Designing a nanobody against a Mycobacteriales toxin

The target is a toxin from Mycobacteriales, or possibly one domain of it. The site combines strands carrying greasy and positively charged side chains with a hydrophobic loop that runs into a helix. Every structure and binding outcome here is computed, and none comes from an assay.

The target sequence: MAKASNSISLDMGVDEAWAAASDLARFDEWLVLHDGWRGDVPEALSEKLKVTSVVSVKGVRVRFDWVIDRYRPPTEIRLSGSGKGGIKAKLDLTIAQSGEGSSVTLGIDLGGLPLIGPAGKAAAKAVEGDLSVSLENFGRYSLRSSDRMVAGRE

The starting nanobody: QVQLQESGGGLVQPGGSLRLSCAASGDFSNVWNVGWYRQAPGHQRELVAVKDRDGNTEYTESVKGRFTISRDNARKMVYLQMNSLKPEDTAVYYCNANILEWYGDYAEFYDYWGQGTQVTVSS

Predicted starting complex, target first:
Amino acid sequence: MAKASNSISLDMGVDEAWAAASDLARFDEWLVLHDGWRGDVPEALSEKLKVTSVVSVKGVRVRFDWVIDRYRPPTEIRLSGSGKGGIKAKLDLTIAQSGEGSSVTLGIDLGGLPLIGPAGKAAAKAVEGDLSVSLENFGRYSLRSSDRMVAGRE
Amino acid sequence: QVQLQESGGGLVQPGGSLRLSCAASGDFSNVWNVGWYRQAPGHQRELVAVKDRDGNTEYTESVKGRFTISRDNARKMVYLQMNSLKPEDTAVYYCNANILEWYGDYAEFYDYWGQGTQVTVSS
Repeated sequence: MAKASNSISLDMGVDEAWAAASDLARFDEWLVLHDGWRGDVPEALSEKLKVTSVVSVKGVRVRFDWVIDRYRPPTEIRLSGSGKGGIKAKLDLTIAQSGEGSSVTLGIDLGGLPLIGPAGKAAAKAVEGDLSVSLENFGRYSLRSSDRMVAGRE
Repeated sequence: QVQLQESGGGLVQPGGSLRLSCAASGDFSNVWNVGWYRQAPGHQRELVAVKDRDGNTEYTESVKGRFTISRDNARKMVYLQMNSLKPEDTAVYYCNANILEWYGDYAEFYDYWGQGTQVTVSS
């Protein structure tokens, strides 16, 4: 079992942070574990929507079929994924008000038969590091996304 | 495809020993991990021991020091040596293998299970 969670504080409001974080098509700009979508990624998201991606941890690339099993804009999206051989994942992104800004929390839970025992411990450590880097990337990515929104209004 | 077949189960007195064997057939290259699981009546299947591709092992706490998982790659065999057996070790024991296969630039896991072998430790 590999489980990691971390948070970053942002100077933008919840709605702006949500717009950046929930744009699945742009996960490759910040989320280190994400190694591309396979097939269509809809613009409109909802519970029970299905998407397929490749997840990369320590150079091992594994295909996951995801279902959005919790969708509460602008504060929460959760994906539950499964792959062959009994591998499973959950990805949970939540956004909360924090002072005049927001706090974004990203959690990942990897499990199943391939992660039983020592492999699971090694994966947890790698995911924890990747998750921390991803949130640092998100800080920079969210600023670029916010600037693009202001320009696009004009 | 991989097929797994356990053997070596049976009836034993408390304090006794058994060695379970698991014979693999088919494409047994690229093993990710191998393991032994057990299931007693009315209980969920639980991990007993696992050994990864680097040789690292993990055991459930109740069997540490008493059970040893080992592997013979040349013969495609996985073993569980069970010493100091207790009545609570009574269960059906299953061999499991998880195989990593590469398809271009990504990998997929495949899990395989044996049919199980009964271990009964008389009280």

Numbering is sequential along each chain, not by an antibody scheme. Each round makes a mutation in the nanobody and compares it with the parent, the best design so far.

The first round changes Asp105 to Phe in CDR3, and my guess is that binding stays about the same. Both side chains only graze the target's Arg61, so the ring finds little to do.

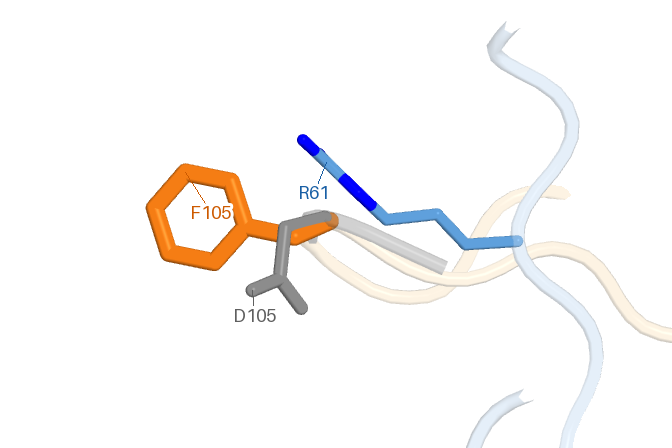
Asp105 to Phe beside Arg61, with the old side chain gray, the new one orange and target residues blue. Only one of the repeated predictions is pictured each time, with dashes for its possible hydrogen bonds; some don't hold up in repeat predictions, and the text doesn't count them.

Computationally, Asp111 to Tyr, also in CDR3, binds comparably to the parent. Aspartate rests against the target's Gly85 and Leu113, while tyrosine keeps only Leu113. Nearby backbone hydrogen bonds disappear and packing improves in places, perhaps an even trade.

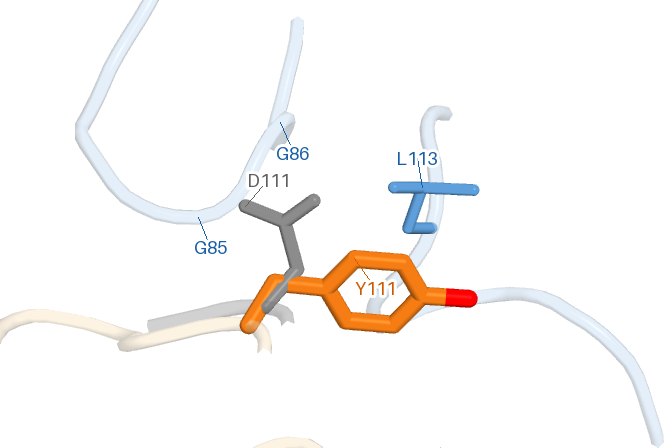
Asp111 to Tyr with the target's Gly85, Gly86 and Leu113.

The predicted binding call for Glu108 to Tyr in CDR3 is a loss. Glutamate lies along the target's Lys84 and forms a salt bridge with it. Tyrosine lacks that charge, and the complex has no reliable modelled arrangement.

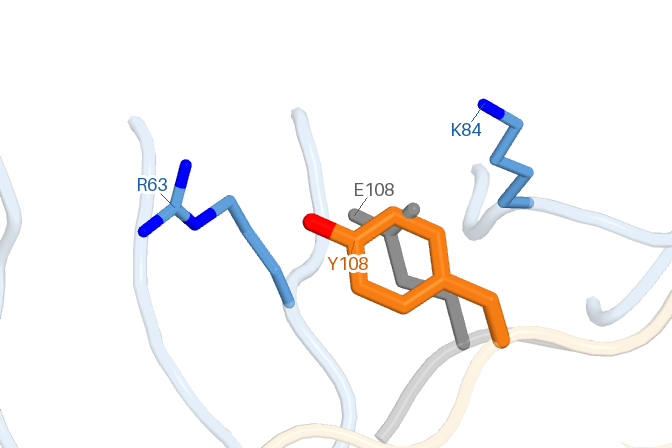
Glu108 to Tyr with the target's Arg63 and Lys84.

Glu108 to Met is predicted to lower affinity sharply. Again no trustworthy complex emerges. Methionine is long and flexible like glutamate, which suggests that shape cannot substitute for charge beside the target's Lys84.

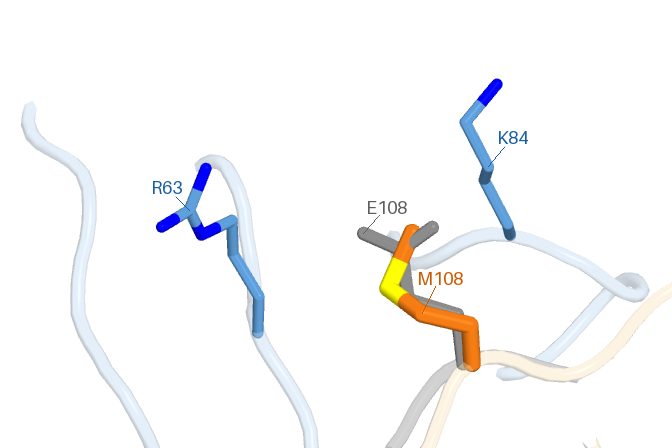
Glu108 to Met with the target's Arg63 and Lys84.

I expect Asn33 to Gln in CDR1 to strengthen binding. Both amides hydrogen-bond to the backbone of the target's Leu113, but the longer glutamine also leans on Pro114. That reach may explain the gain, though other contacts shift too. This variant becomes the parent.

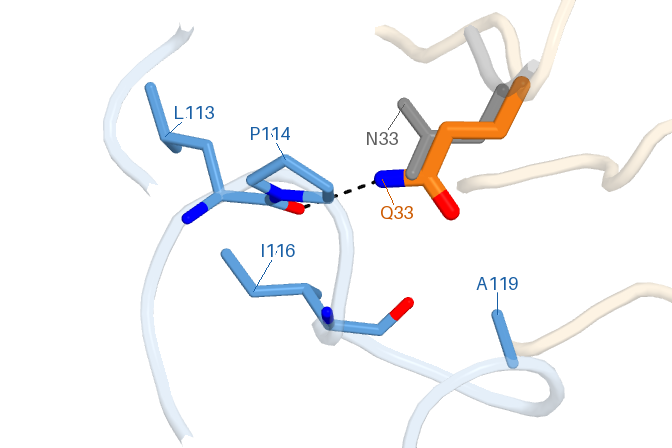
Asn33 to Gln with the target's Leu113, Pro114, Ile116 and Ala119.

With Tyr106 changed to Met in CDR3, computed binding matches the parent's. Tyrosine covers the target's Val54, Arg61 and Arg63 and hydrogen-bonds to Arg63. Methionine gives up that bond but keeps the packing and adds Val62, so coverage seems to matter more than the hydroxyl. The binder's Asp105 also loses a salt bridge it has by now formed with the target's Arg38.

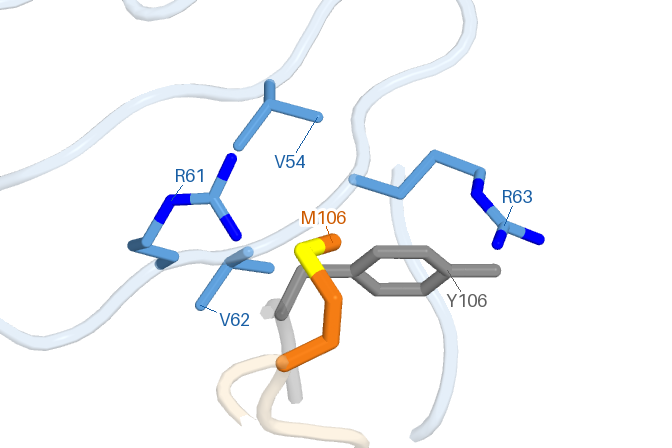
Tyr106 to Met with the target's Val54, Arg61, Val62 and Arg63.

For Arg53 to Lys in CDR2, the predicted call is no real change. Arginine merely brushes the target's Val60 and lysine makes no lasting contact, so little appears to be at stake.

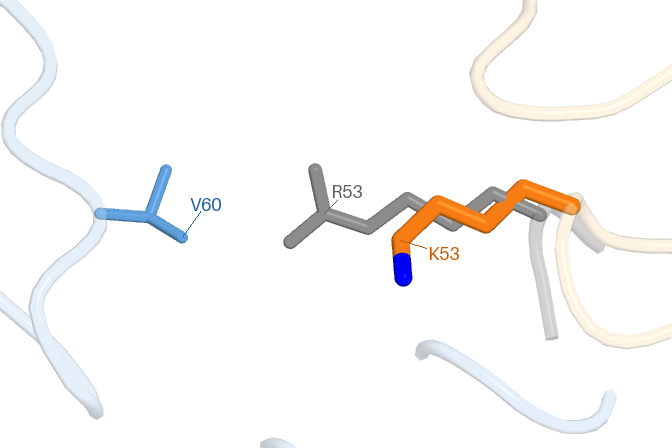
Arg53 to Lys near the target's Val60.

Asp52 to Tyr in CDR2 is modelled as strongly affinity-lowering. Aspartate hardly meets the target's Pro118 and Ala119, whereas tyrosine presses onto Ile116, Gly117 and Pro118. The binder's Leu47, Asn56 and Glu58 each lose packing on that same stretch, so the ring probably crowds out its neighbours.

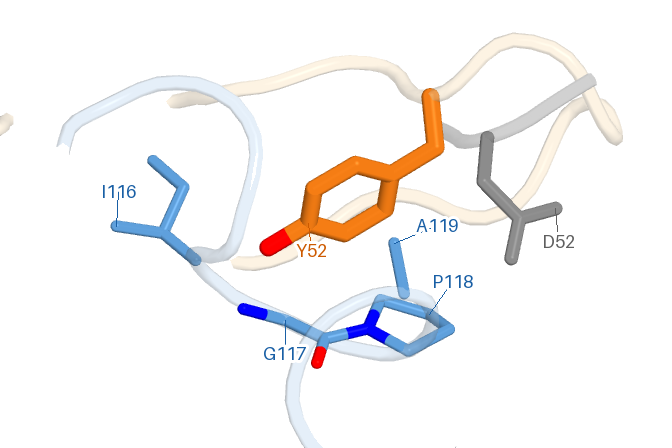
Asp52 to Tyr with the target's Ile116, Gly117, Pro118 and Ala119.

My guess is that Val50 to Trp in CDR2 weakens binding greatly. Valine sits just at the edge of contact with the target's Ile116, Gly117 and Pro118. Tryptophan yields no dependable complex, plausibly because the gap is too small for it.

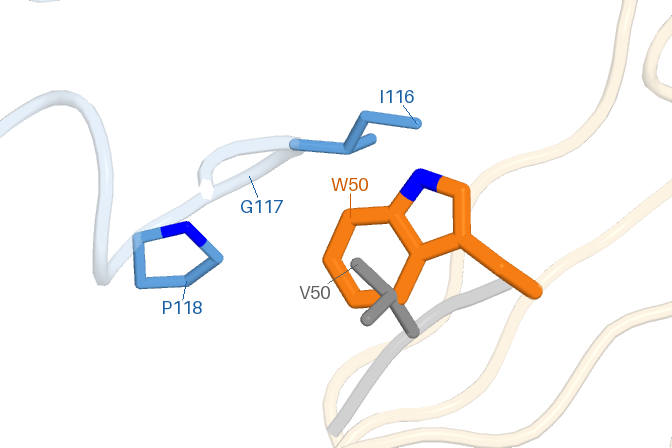
Val50 to Trp with the target's Ile116, Gly117 and Pro118.

Computationally, Asp111 to Gln binds better than the parent. Here aspartate only skims the target's Leu113, while glutamine packs against Leu113 and Gly85 and hydrogen-bonds to the Gly85 backbone. A flexible amide may suit this spot because it can make a bond that neither aspartate nor tyrosine made. The mutation is carried forward alongside Gln33.

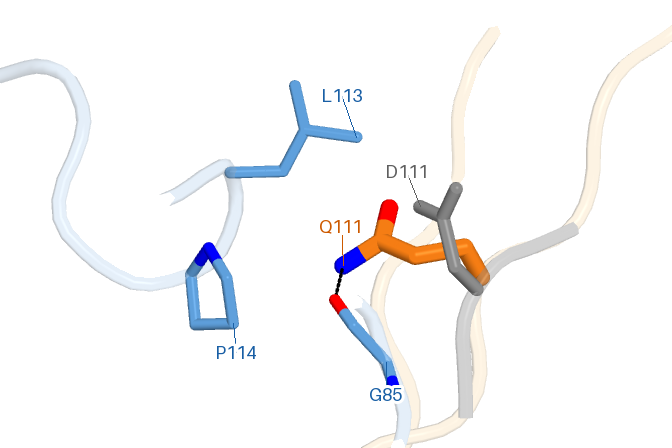
Asp111 to Gln with the target's Gly85, Leu113 and Pro114.

The computed call for Glu58 to His in CDR2 is essentially no change. Histidine keeps the packing on the target's Gly117 and Pro118 but drops the salt bridge to Lys121, which therefore looks dispensable.

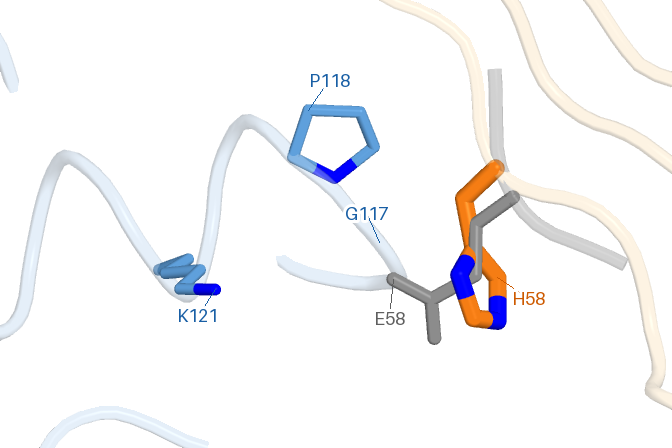
Glu58 to His with the target's Gly117, Pro118 and Lys121.

Glu108 to Thr is predicted to cut affinity severely. In this parent, glutamate forms salt bridges with the target's Arg63 and Lys84. Threonine still touches Lys84 but pairs with neither charge. As with tyrosine and methionine, the missing acid is the likeliest cause.

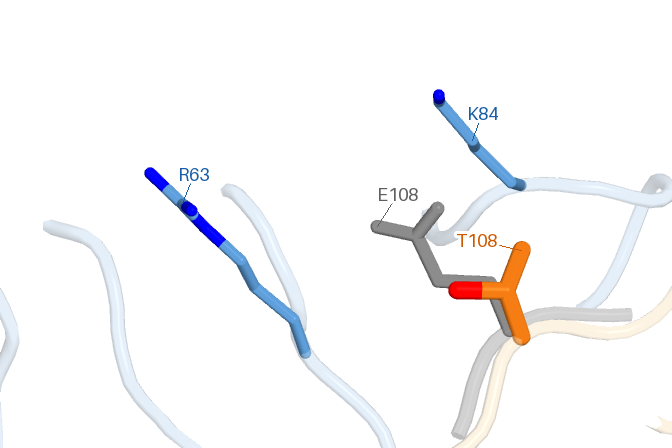
Glu108 to Thr with the target's Arg63 and Lys84.

Val50 to Trp returns on the current parent, and I expect it to weaken binding greatly. Valine still lies lightly against the target's Ile116 to Pro118, and tryptophan again leaves the complex uncertain. Gln111 apparently makes no extra room here.

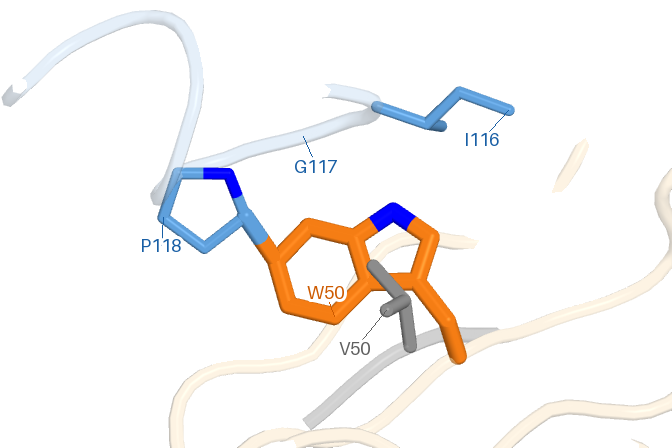
Val50 to Trp with the target's Ile116, Gly117 and Pro118.

In the computed comparison, Phe109 to Leu in CDR3 binds far worse than the parent. Phenylalanine fills a hydrophobic patch made of the target's Val62, Ile87 and Pro114. Leucine keeps the backbone hydrogen bond to Gly85 but reaches only Pro114 in that patch, and the binder's Glu108 loses its salt bridge to Lys84. The larger ring probably anchors this part of CDR3.

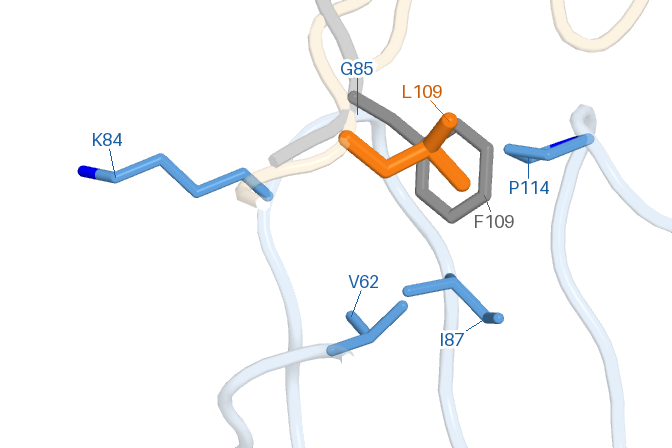
Phe109 to Leu with the target's Val62, Lys84, Gly85, Ile87 and Pro114.

The predicted call for Asp105 to Thr is a loss. Threonine trades the salt bridge with the target's Arg38 for hydrogen bonds to Arg61, and the binder's Tyr106 slips off Val54. The starting design lacked this bridge, which may be why phenylalanine was tolerated. Yet Tyr106 to Met broke it at no clear cost, so the explanation is incomplete.

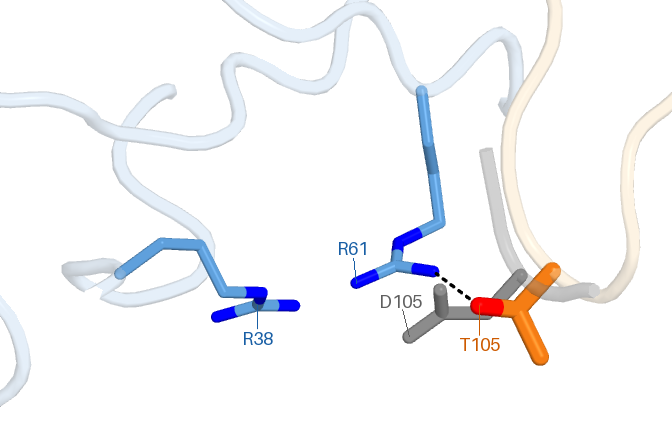
Asp105 to Thr with the target's Arg38 and Arg61.

Ala107 to Met in CDR3 is modelled as affinity-enhancing. Alanine contributes only a backbone hydrogen bond with the target's Arg61. Methionine keeps it and lays its side chain on Val60, which the binder's Trp32 now joins. Burying that valine likely outweighs the losses, including the bridge between the binder's Glu108 and the target's Arg63. This is the new parent.

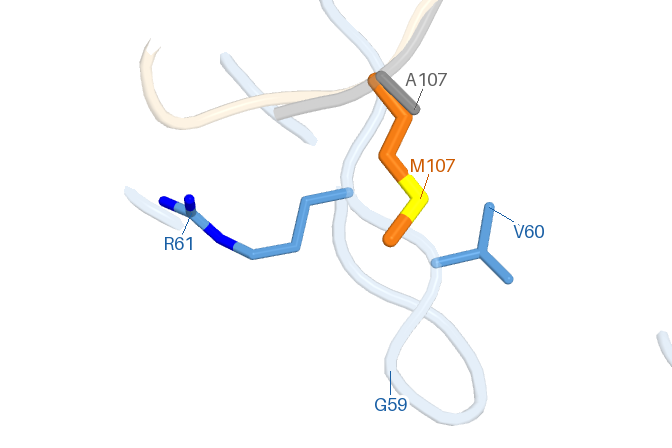
Ala107 to Met with the target's Gly59, Val60 and Arg61.

My guess is that Trp32 to Val in CDR1 weakens binding. Tryptophan spans the target's Val60, Pro114 and Ala119 and hydrogen-bonds to the Pro114 backbone. Valine scarcely reaches Pro114 and Ala119, and seems too small to link strand and loop.

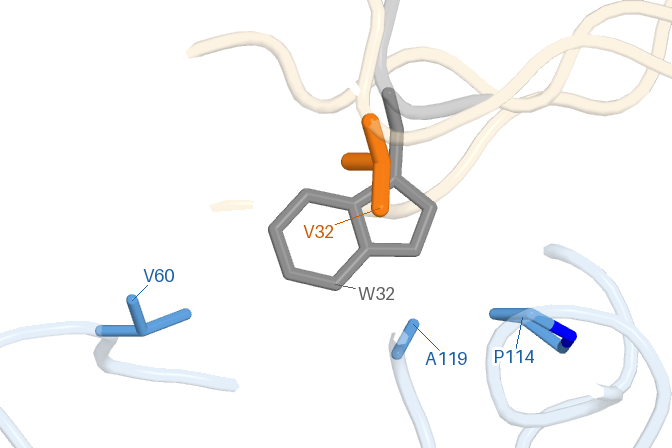
Trp32 to Val with the target's Val60, Pro114 and Ala119.

Computationally, Asn56 to Tyr in CDR2 binds less well than the parent. Both side chains rest on the target's Pro118, and the contacts do not explain the drop.

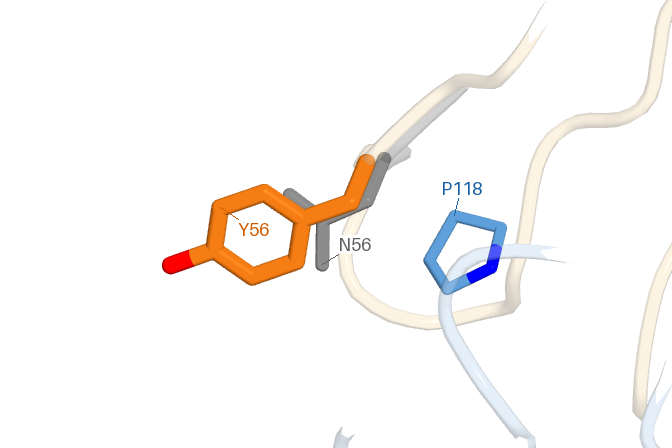
Asn56 to Tyr beside the target's Pro118.

The best design combines Asn33 to Gln, Asp111 to Gln and Ala107 to Met. It is predicted to bind far better than the start, with a confidently modelled interface.

The final sequence: QVQLQESGGGLVQPGGSLRLSCAASGDFSNVWQVGWYRQAPGHQRELVAVKDRDGNTEYTESVKGRFTISRDNARKMVYLQMNSLKPEDTAVYYCNANILEWYGDYMEFYQYWGQGTQVTVSS

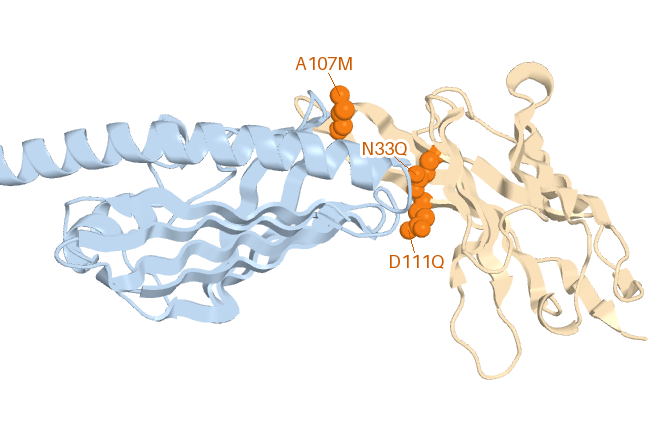
The final complex, with the target pale blue, the binder pale orange and side chains that differ from the start as orange spheres.

The predictions favor a binder whose CDR3 hydrogen-bonds to the target's backbone at Arg61 and Gly85, with an acid at position 108 facing Lys84 and a large aromatic at 109 against Val62, Ile87 and Pro114. They favor binder Trp32 and Met107 around the target's Val60, and glutamines at 33 and 111, long enough to reach the backbone at the target's Leu113 and Gly85. The binder's framework residues Tyr37, Leu47 and Trp113 cover the target's Leu113 and Ile116.

Binder positions 53, 58 and 106 tolerate the swaps tried, while Asp105 is best kept. The changes predicted to hurt are removing the charge at 108, shrinking 32 or 109, and putting bulky rings at 50, 52 or 56, where CDR2 meets the target's Ile116 to Pro118.